Biochemist: The target is ribosome-recycling factor from Escherichia coli.

Target sequence: MISDIRKDAEVRMDKCVEAFKTQISKIRTGGGGTEERRKDLTKIVRGEAEQARVAVRNVRRDANDKVKALLKDKEISEDDDRRSQDDVQKLTDAAIKKIEAALADKEAELMQF

Starting binder: MSEEERERELARRRRTLEEILELAKQAGNEQLAKSVAQSLADGDLYPSDEALWRRVAEEELAQ

Co-folded model of the target and the binder:
């Protein structure tokens, strides 16, 4: 029950990360690499990263809400709820780290012109 | 952790996100400001978000 909630959250967060990677792969430095163009593309990529992080946080919220419902129904203890929230937070941190890594790689690519 | 300690920690988290919201506004990053404001409104007070959002806002202010 808690493990199903956590597994669903992990899958959904992975999808958020992959969607972000796909979206920023469309952003290209196709020549004419002026400083103004580079700044514009960097802002766009950073905006996509924030939207991806919002999506990950929404998954976290949904998972934690489901676990809180189990606590309210007395199906789990307060300790179970805290441990589950910690586990979901670890998934969230991992997803955010992947978004940050992809963002950093893309920013480095944009800077090479 | 006692209920009072938990309430103090949540209050600290809320204050920290409010500070970050101001930094995002000073940076002119409306999308970040909206994200921080939404977390405050939803009661989503997570320390890992604090570190990330503060870094983003501060990097933009330094540019």
């Amino acid at each position: 029950m808690i493990s199903d909630i956590r597994k669903d959250a992990e899958v959904r967060m992975d999808k958020c990360v992959e969607a972000f990677k796909t979206q920023i792969s469309k952003i290209r430095t196709g020549g004419g690499g002026t400083e103004e163009r580079r700044k514009d593309l960097t802002k766009i990529v950073r905006g996509e990263a924030e939207q991806a992080r919002v999506a990950v946080r929404n998954v976290r919220r949904d998972a934690n809400d489901k676990v809180k419902a189990l606590l309210k129904d007395k199906e789990i203890s307060e300790d179970d709820d805290r441990r589950s929230q910690d586990d979901v937070q670890k998934l969230t941190d991992a997803a955010i780290k992947k978004i940050e890594a992809a963002l950093a790689d893309k920013e480095a690519e944009l800077m090479q012109f | 952790m006692s209920e009072e300690e938990r309430e103090r920690e949540l209050a600290r988290r809320r204050r920290t996100l409010e500070e970050i919201l101001e930094l995002a506004k000073q940076a002119g990053n409306e999308q970040l400001a909206k994200s921080v404001a939404q977390s405050l409104a939803d009661g989503d007070l997570y320390p890992s978000d604090e570190a990330l959002w503060r870094r983003v806002a501060e990097e933009e202010l330094a540019q």

Structural biologist: Every structure and binding outcome here is computed rather than measured.

Biochemist: Can you tell me whether R55T damages the interface?

Structural biologist: Yes, predicted binding suffers. Binder Arg55, in helix 3, loses its positive charge, but neither version docks convincingly, so contacts cannot explain the decline. The starting design remains our reference.

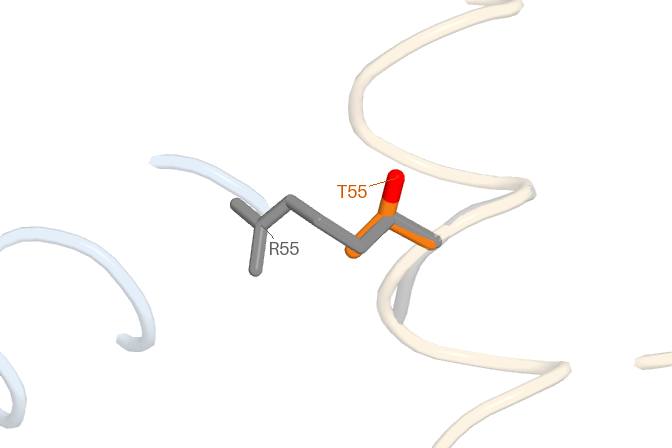
R55T, with no target residue near enough to draw; close-ups show old side chains in gray, new ones in orange and target residues in blue. Here and below, any dashes link polar atoms that lie close in one sampled model; the text follows the consensus of the predictions, so the two can differ.

Biochemist: Is R6Q/Y46N a gain, a loss or neutral?

Structural biologist: Neutral, as predicted. Neither the binder's helix 1 arginine nor its loop tyrosine has a reliable placement against the target, and the same goes for the amides replacing them. We keep neither replacement.

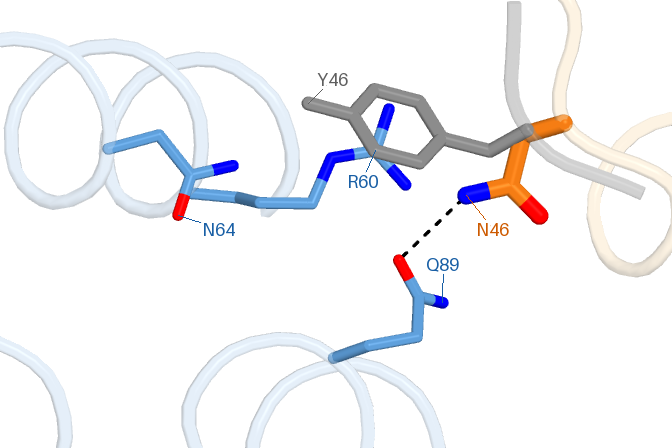
Y46N with target Arg60, Asn64 and Gln89.

Biochemist: Would Y46E/W53E compromise the binder's hold?

Structural biologist: Yes, the predicted hold weakens. Two binder aromatics, in the loop and helix 3, become acids. The docking stays uncertain, so I cannot say why it fares worse, and the reference stands.

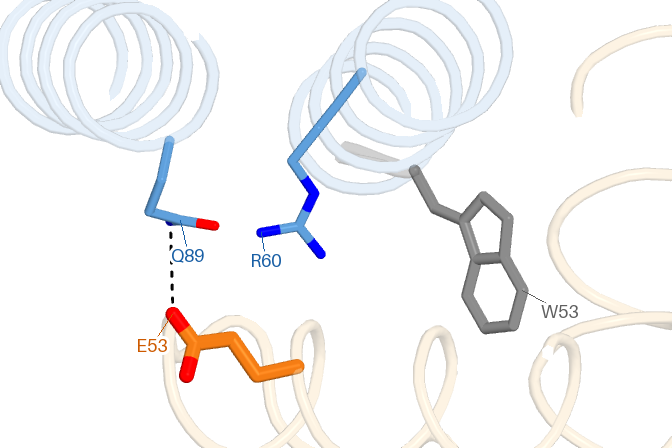
W53E with target Arg60 and Gln89.

Biochemist: Which way does binding move with D42H/D44E?

Structural biologist: Upward, in the prediction, and a credible bound arrangement emerges. Binder His42, in helix 2, rests against target Arg61, while Glu44 in the binder's loop touches that arginine and forms a salt bridge with it. Glutamate's extra reach may help, though the two replacements share the credit. This becomes the reference.

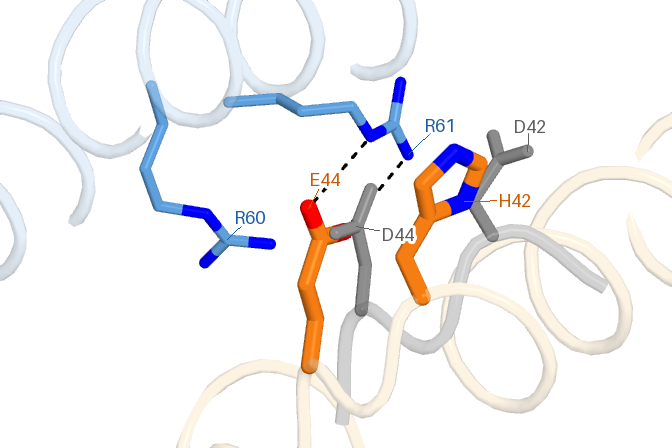
D42H and D44E with target Arg60 and Arg61.

Biochemist: Does W53M make the binder less effective?

Structural biologist: No, it is predicted to be more effective. Binder Trp53 lies against target Arg57, whereas methionine only grazes it. Binder Arg6 also no longer sits close to target Arg82, so the slimmer side chain may allow a seating with less repulsion. We carry Met53 forward.

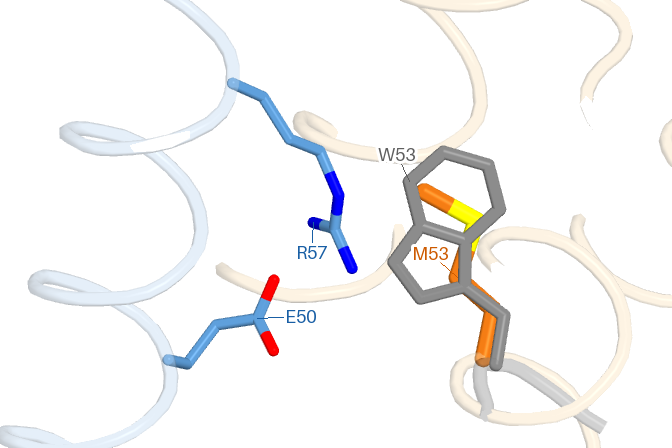
W53M with target Glu50 and Arg57.

Biochemist: Would ordering Q31H/S48A give me a better binder?

Structural biologist: No, a far worse one by prediction. In helix 2, binder Gln31 hydrogen-bonds to the backbone of target Gly47; histidine instead bonds to target Gln51 and leans on it and Glu50. In helix 3, binder Ser48 bonds to target Gln89 and Asp93, which alanine, lacking a hydroxyl, merely brushes.

Binder Leu32 gains contact with target Glu50, but binder Ser35 loses its bond there. The new contacts apparently cannot repay the lost hydrogen bonds, so we discard the pair.

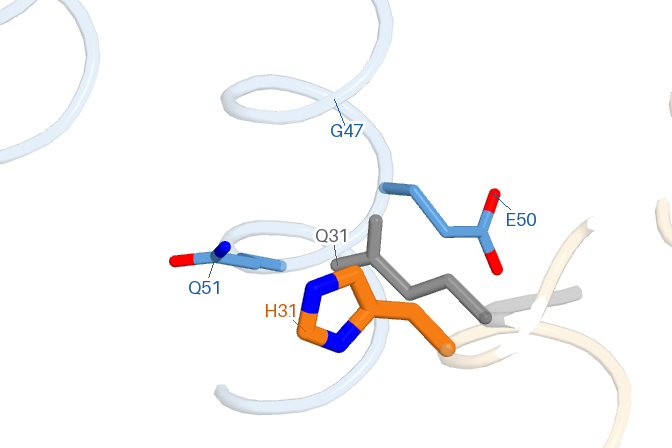
Q31H with target Gly47, Glu50 and Gln51.

Biochemist: Does Q31H/E44Y harm the interface?

Structural biologist: Yes, predicted binding suffers badly, and the binder no longer has a dependable position. The pair removes the glutamine that bonds to target Gly47 and the charge that pairs with target Arg61. Either loss could be responsible.

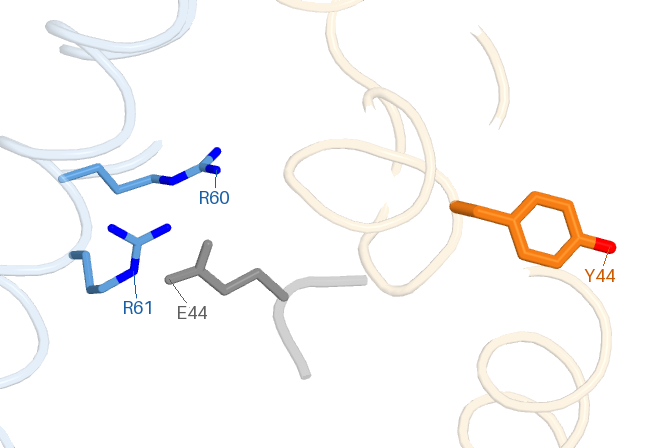
E44Y with target Arg60 and Arg61.

Biochemist: How would you label S35E/E44M?

Structural biologist: A large predicted loss, with the docking unresolved. Binder Ser35, in helix 2, hydrogen-bonds to target Glu50, and a glutamate there would probably repel that partner. Methionine at 44 also cannot form the salt bridge to target Arg61. This step cannot separate the two effects.

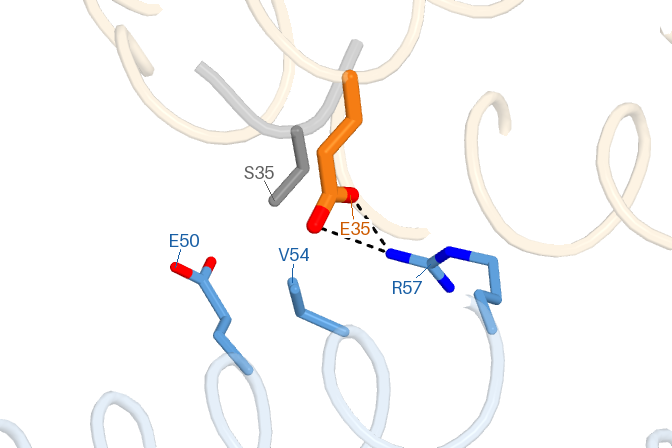
S35E with target Glu50, Val54 and Arg57.

Biochemist: Would Q31M/E44L loosen the hold?

Structural biologist: Yes, severely in the model, leaving no trustworthy arrangement. Both binder side chains become hydrophobic, unable to supply the hydrogen bond to target Gly47 or the charge for target Arg61. These sites seem to need polar partners, though again both change together.

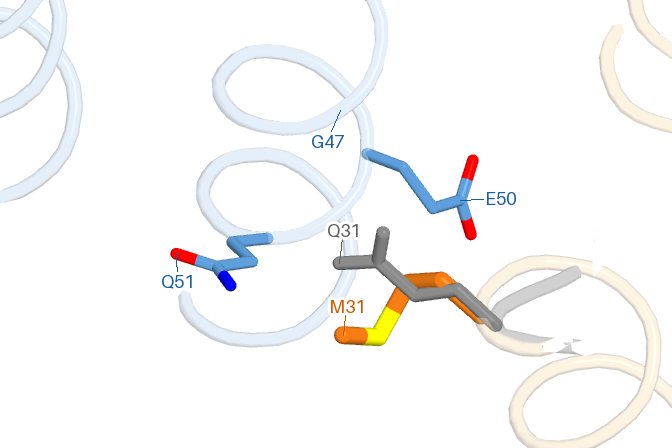
Q31M with target Gly47, Glu50 and Gln51.

Biochemist: What direction does binding take with V56A?

Structural biologist: Downward, as computed. Binder Val56, in helix 3, only skims target Arg53, and alanine skims both Arg53 and Glu50. The larger changes lie elsewhere: binder Gln31 gains contact with target Gln51 and Val54, and binder Ser35 with Val54.

Meanwhile, binder Ser35 loses its hydrogen bond to target Glu50, binder Ser48 its bond to target Asp93, and binder Asp49 its salt bridge to target Arg57. Valine may help hold the helices in register, and it stays.

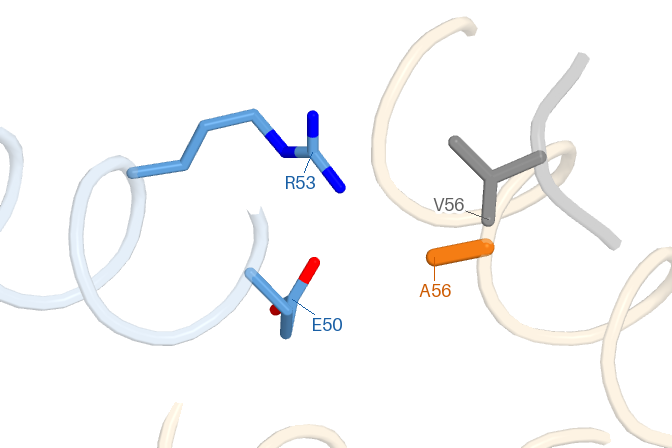
V56A with target Glu50 and Arg53.

Biochemist: Is the binder less effective with S48D/V56Y?

Structural biologist: Yes, predicted to be far less effective. Binder Asp48 bridges to target Arg60 in place of serine's bonds to Gln89 and Asp93. Binder Tyr56 presses against target Arg53 and Glu100 and hydrogen-bonds to the latter.

The whole binder shifts, however. Its Ser35 and Ser39 now bond to target Arg61, but it loses the links from Ser35 to target Glu50, His42 to target Arg61 and Tyr46 to target Asn64. Its Arg6 also returns near target Arg82. Attractive local contacts seem to come at the expense of the overall fit.

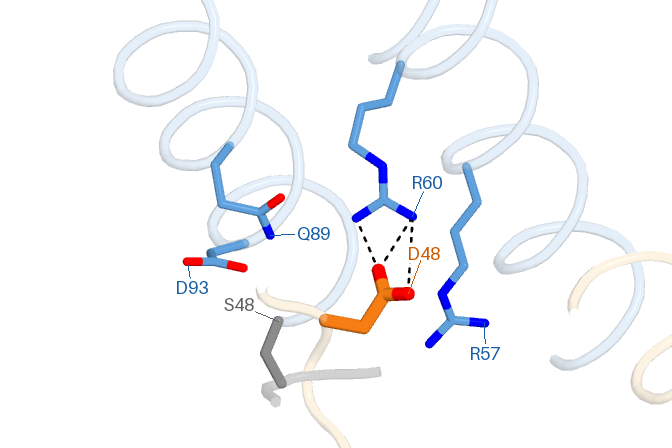
S48D with target Arg57, Arg60, Gln89 and Asp93.

Biochemist: Would I get a better binder by ordering K25E?

Structural biologist: No, the prediction is an equivalent one. Binder position 25, in helix 1, has no lasting contact with the target as lysine or glutamate, which probably explains why reversing its charge matters so little. The reference keeps lysine.

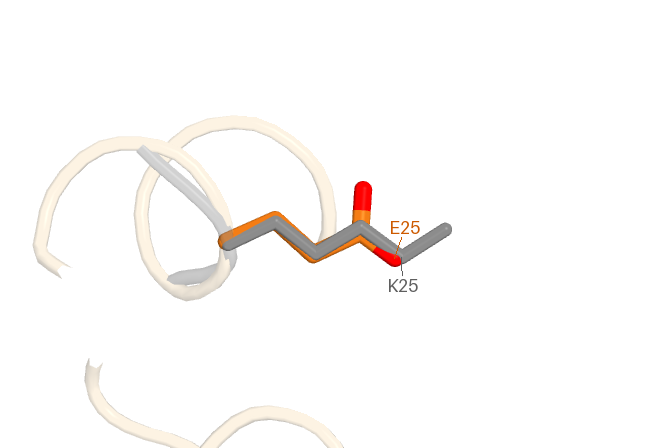
K25E, with no target residue near enough to draw.

Biochemist: Can you say whether S48T/E50I damages the interface?

Structural biologist: It likely benefits binding, according to the prediction. Binder Thr48 preserves serine's hydrogen bonds to target Gln89 and Asp93 and fits more snugly against Asp93, plausibly through its extra methyl group. Binder position 50, also in helix 3, makes no consistent target contact either way, though an indirect contribution is possible. Both replacements enter the reference.

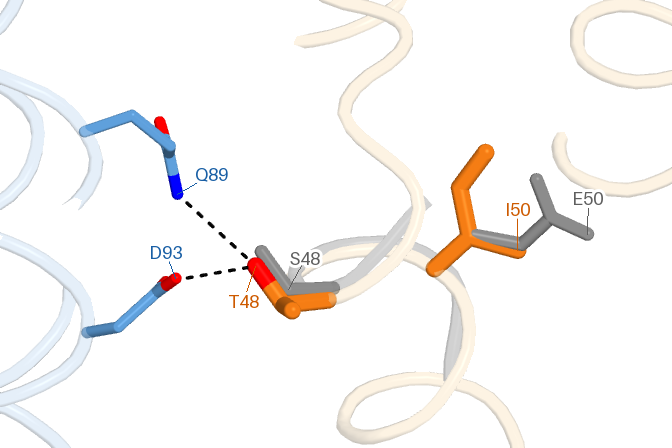
S48T and E50I with target Gln89 and Asp93.

Biochemist: Gain, loss or neutral for Y46A/E60A?

Structural biologist: A predicted gain. Binder Tyr46 lies against target Arg60 and Gln89 and hydrogen-bonds to Asn64, while alanine just brushes the first two. Binder position 60, in helix 3, stays clear of the target. Elsewhere, binder Gln31 settles against target Gly47, and binder Asp49 loses its packing with target Arg57.

These contacts do not readily explain the gain, although the tyrosine is evidently dispensable in this pair. We keep both alanines.

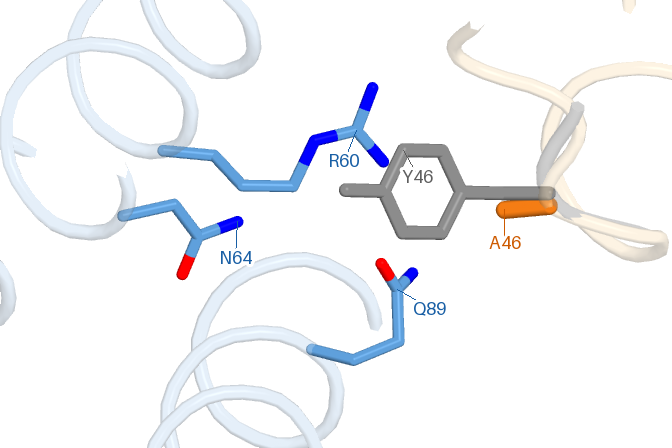
Y46A with target Arg60, Asn64 and Gln89.

Biochemist: Is E44K/D49N likely to compromise the hold?

Structural biologist: Yes, the predicted hold weakens drastically, and the docking becomes unreliable. In the reference, binder Glu44 forms salt bridges with target Arg60 and Arg61, and binder Asp49, in helix 3, with Arg60. Reversing one charge and neutralizing the other probably turns attraction to this basic patch into repulsion.

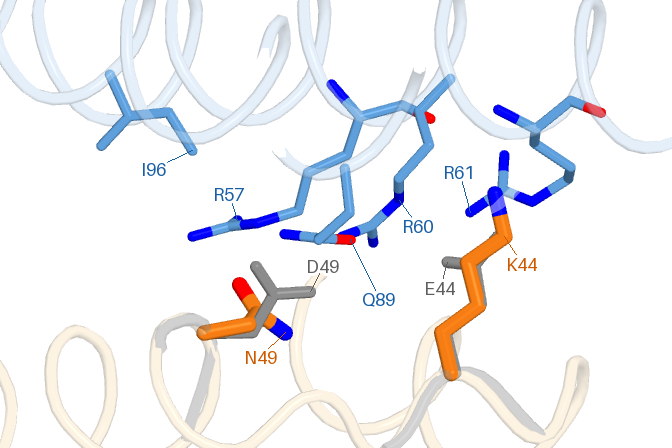
E44K and D49N with target Arg57, Arg60, Arg61, Gln89 and Ile96.

Biochemist: Which way does Q38Y move binding?

Structural biologist: Sharply downward in the prediction. Binder Gln38, in helix 2, makes only glancing contact with target Val54 and Arg61, yet with tyrosine no convincing arrangement remains. The ring may be too bulky for that space, though the contacts cannot confirm it.

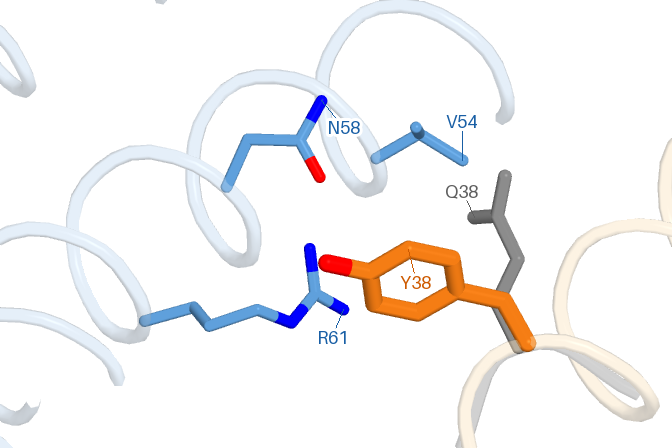
Q38Y with target Val54, Asn58 and Arg61.

Biochemist: Which design comes out best overall?

Structural biologist: The one carrying D42H/D44E/Y46A/S48T/E50I/W53M/E60A. It is predicted to bind far better than the start, with a well-defined interface.

Final binder: MSEEERERELARRRRTLEEILELAKQAGNEQLAKSVAQSLAHGELAPTDIALMRRVAEEALAQ

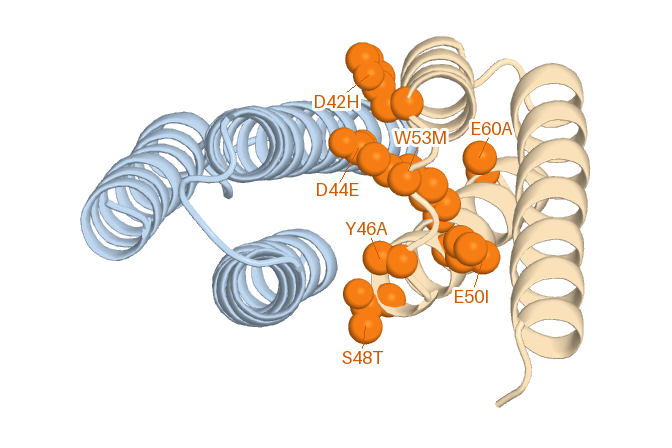
The final complex, with the target pale blue, the binder pale orange and side chains differing from the start as orange spheres.

Biochemist: What does this target want from a binder?

Structural biologist: The predictions favor polar and charged partners for its helical face. Binder Glu44 and Asp49 supply acids for target Arg60, with Glu44 also bridging to Arg61 and binder His42 resting against that arginine. At binder position 48, a small hydroxyl side chain suits target Gln89 and Asp93, with threonine in the best design.

Along helix 2, binder Gln31 bonds to the backbone of target Gly47, and binder Ser35 to target Glu50. From helix 3, binder Leu52 provides a hydrophobic surface against target Arg53 and Glu100, and binder Arg55 pairs with Glu100. Methionine is preferred to tryptophan at binder position 53.

The predictions disfavor tyrosine at binder position 38, alanine at 56 and threonine at 55. They also argue against removing the acid at 44 or the hydrogen-bonding groups at 31, 35 and 48, although that evidence comes from paired replacements. A new contact appears worthwhile only if the surrounding polar network survives it.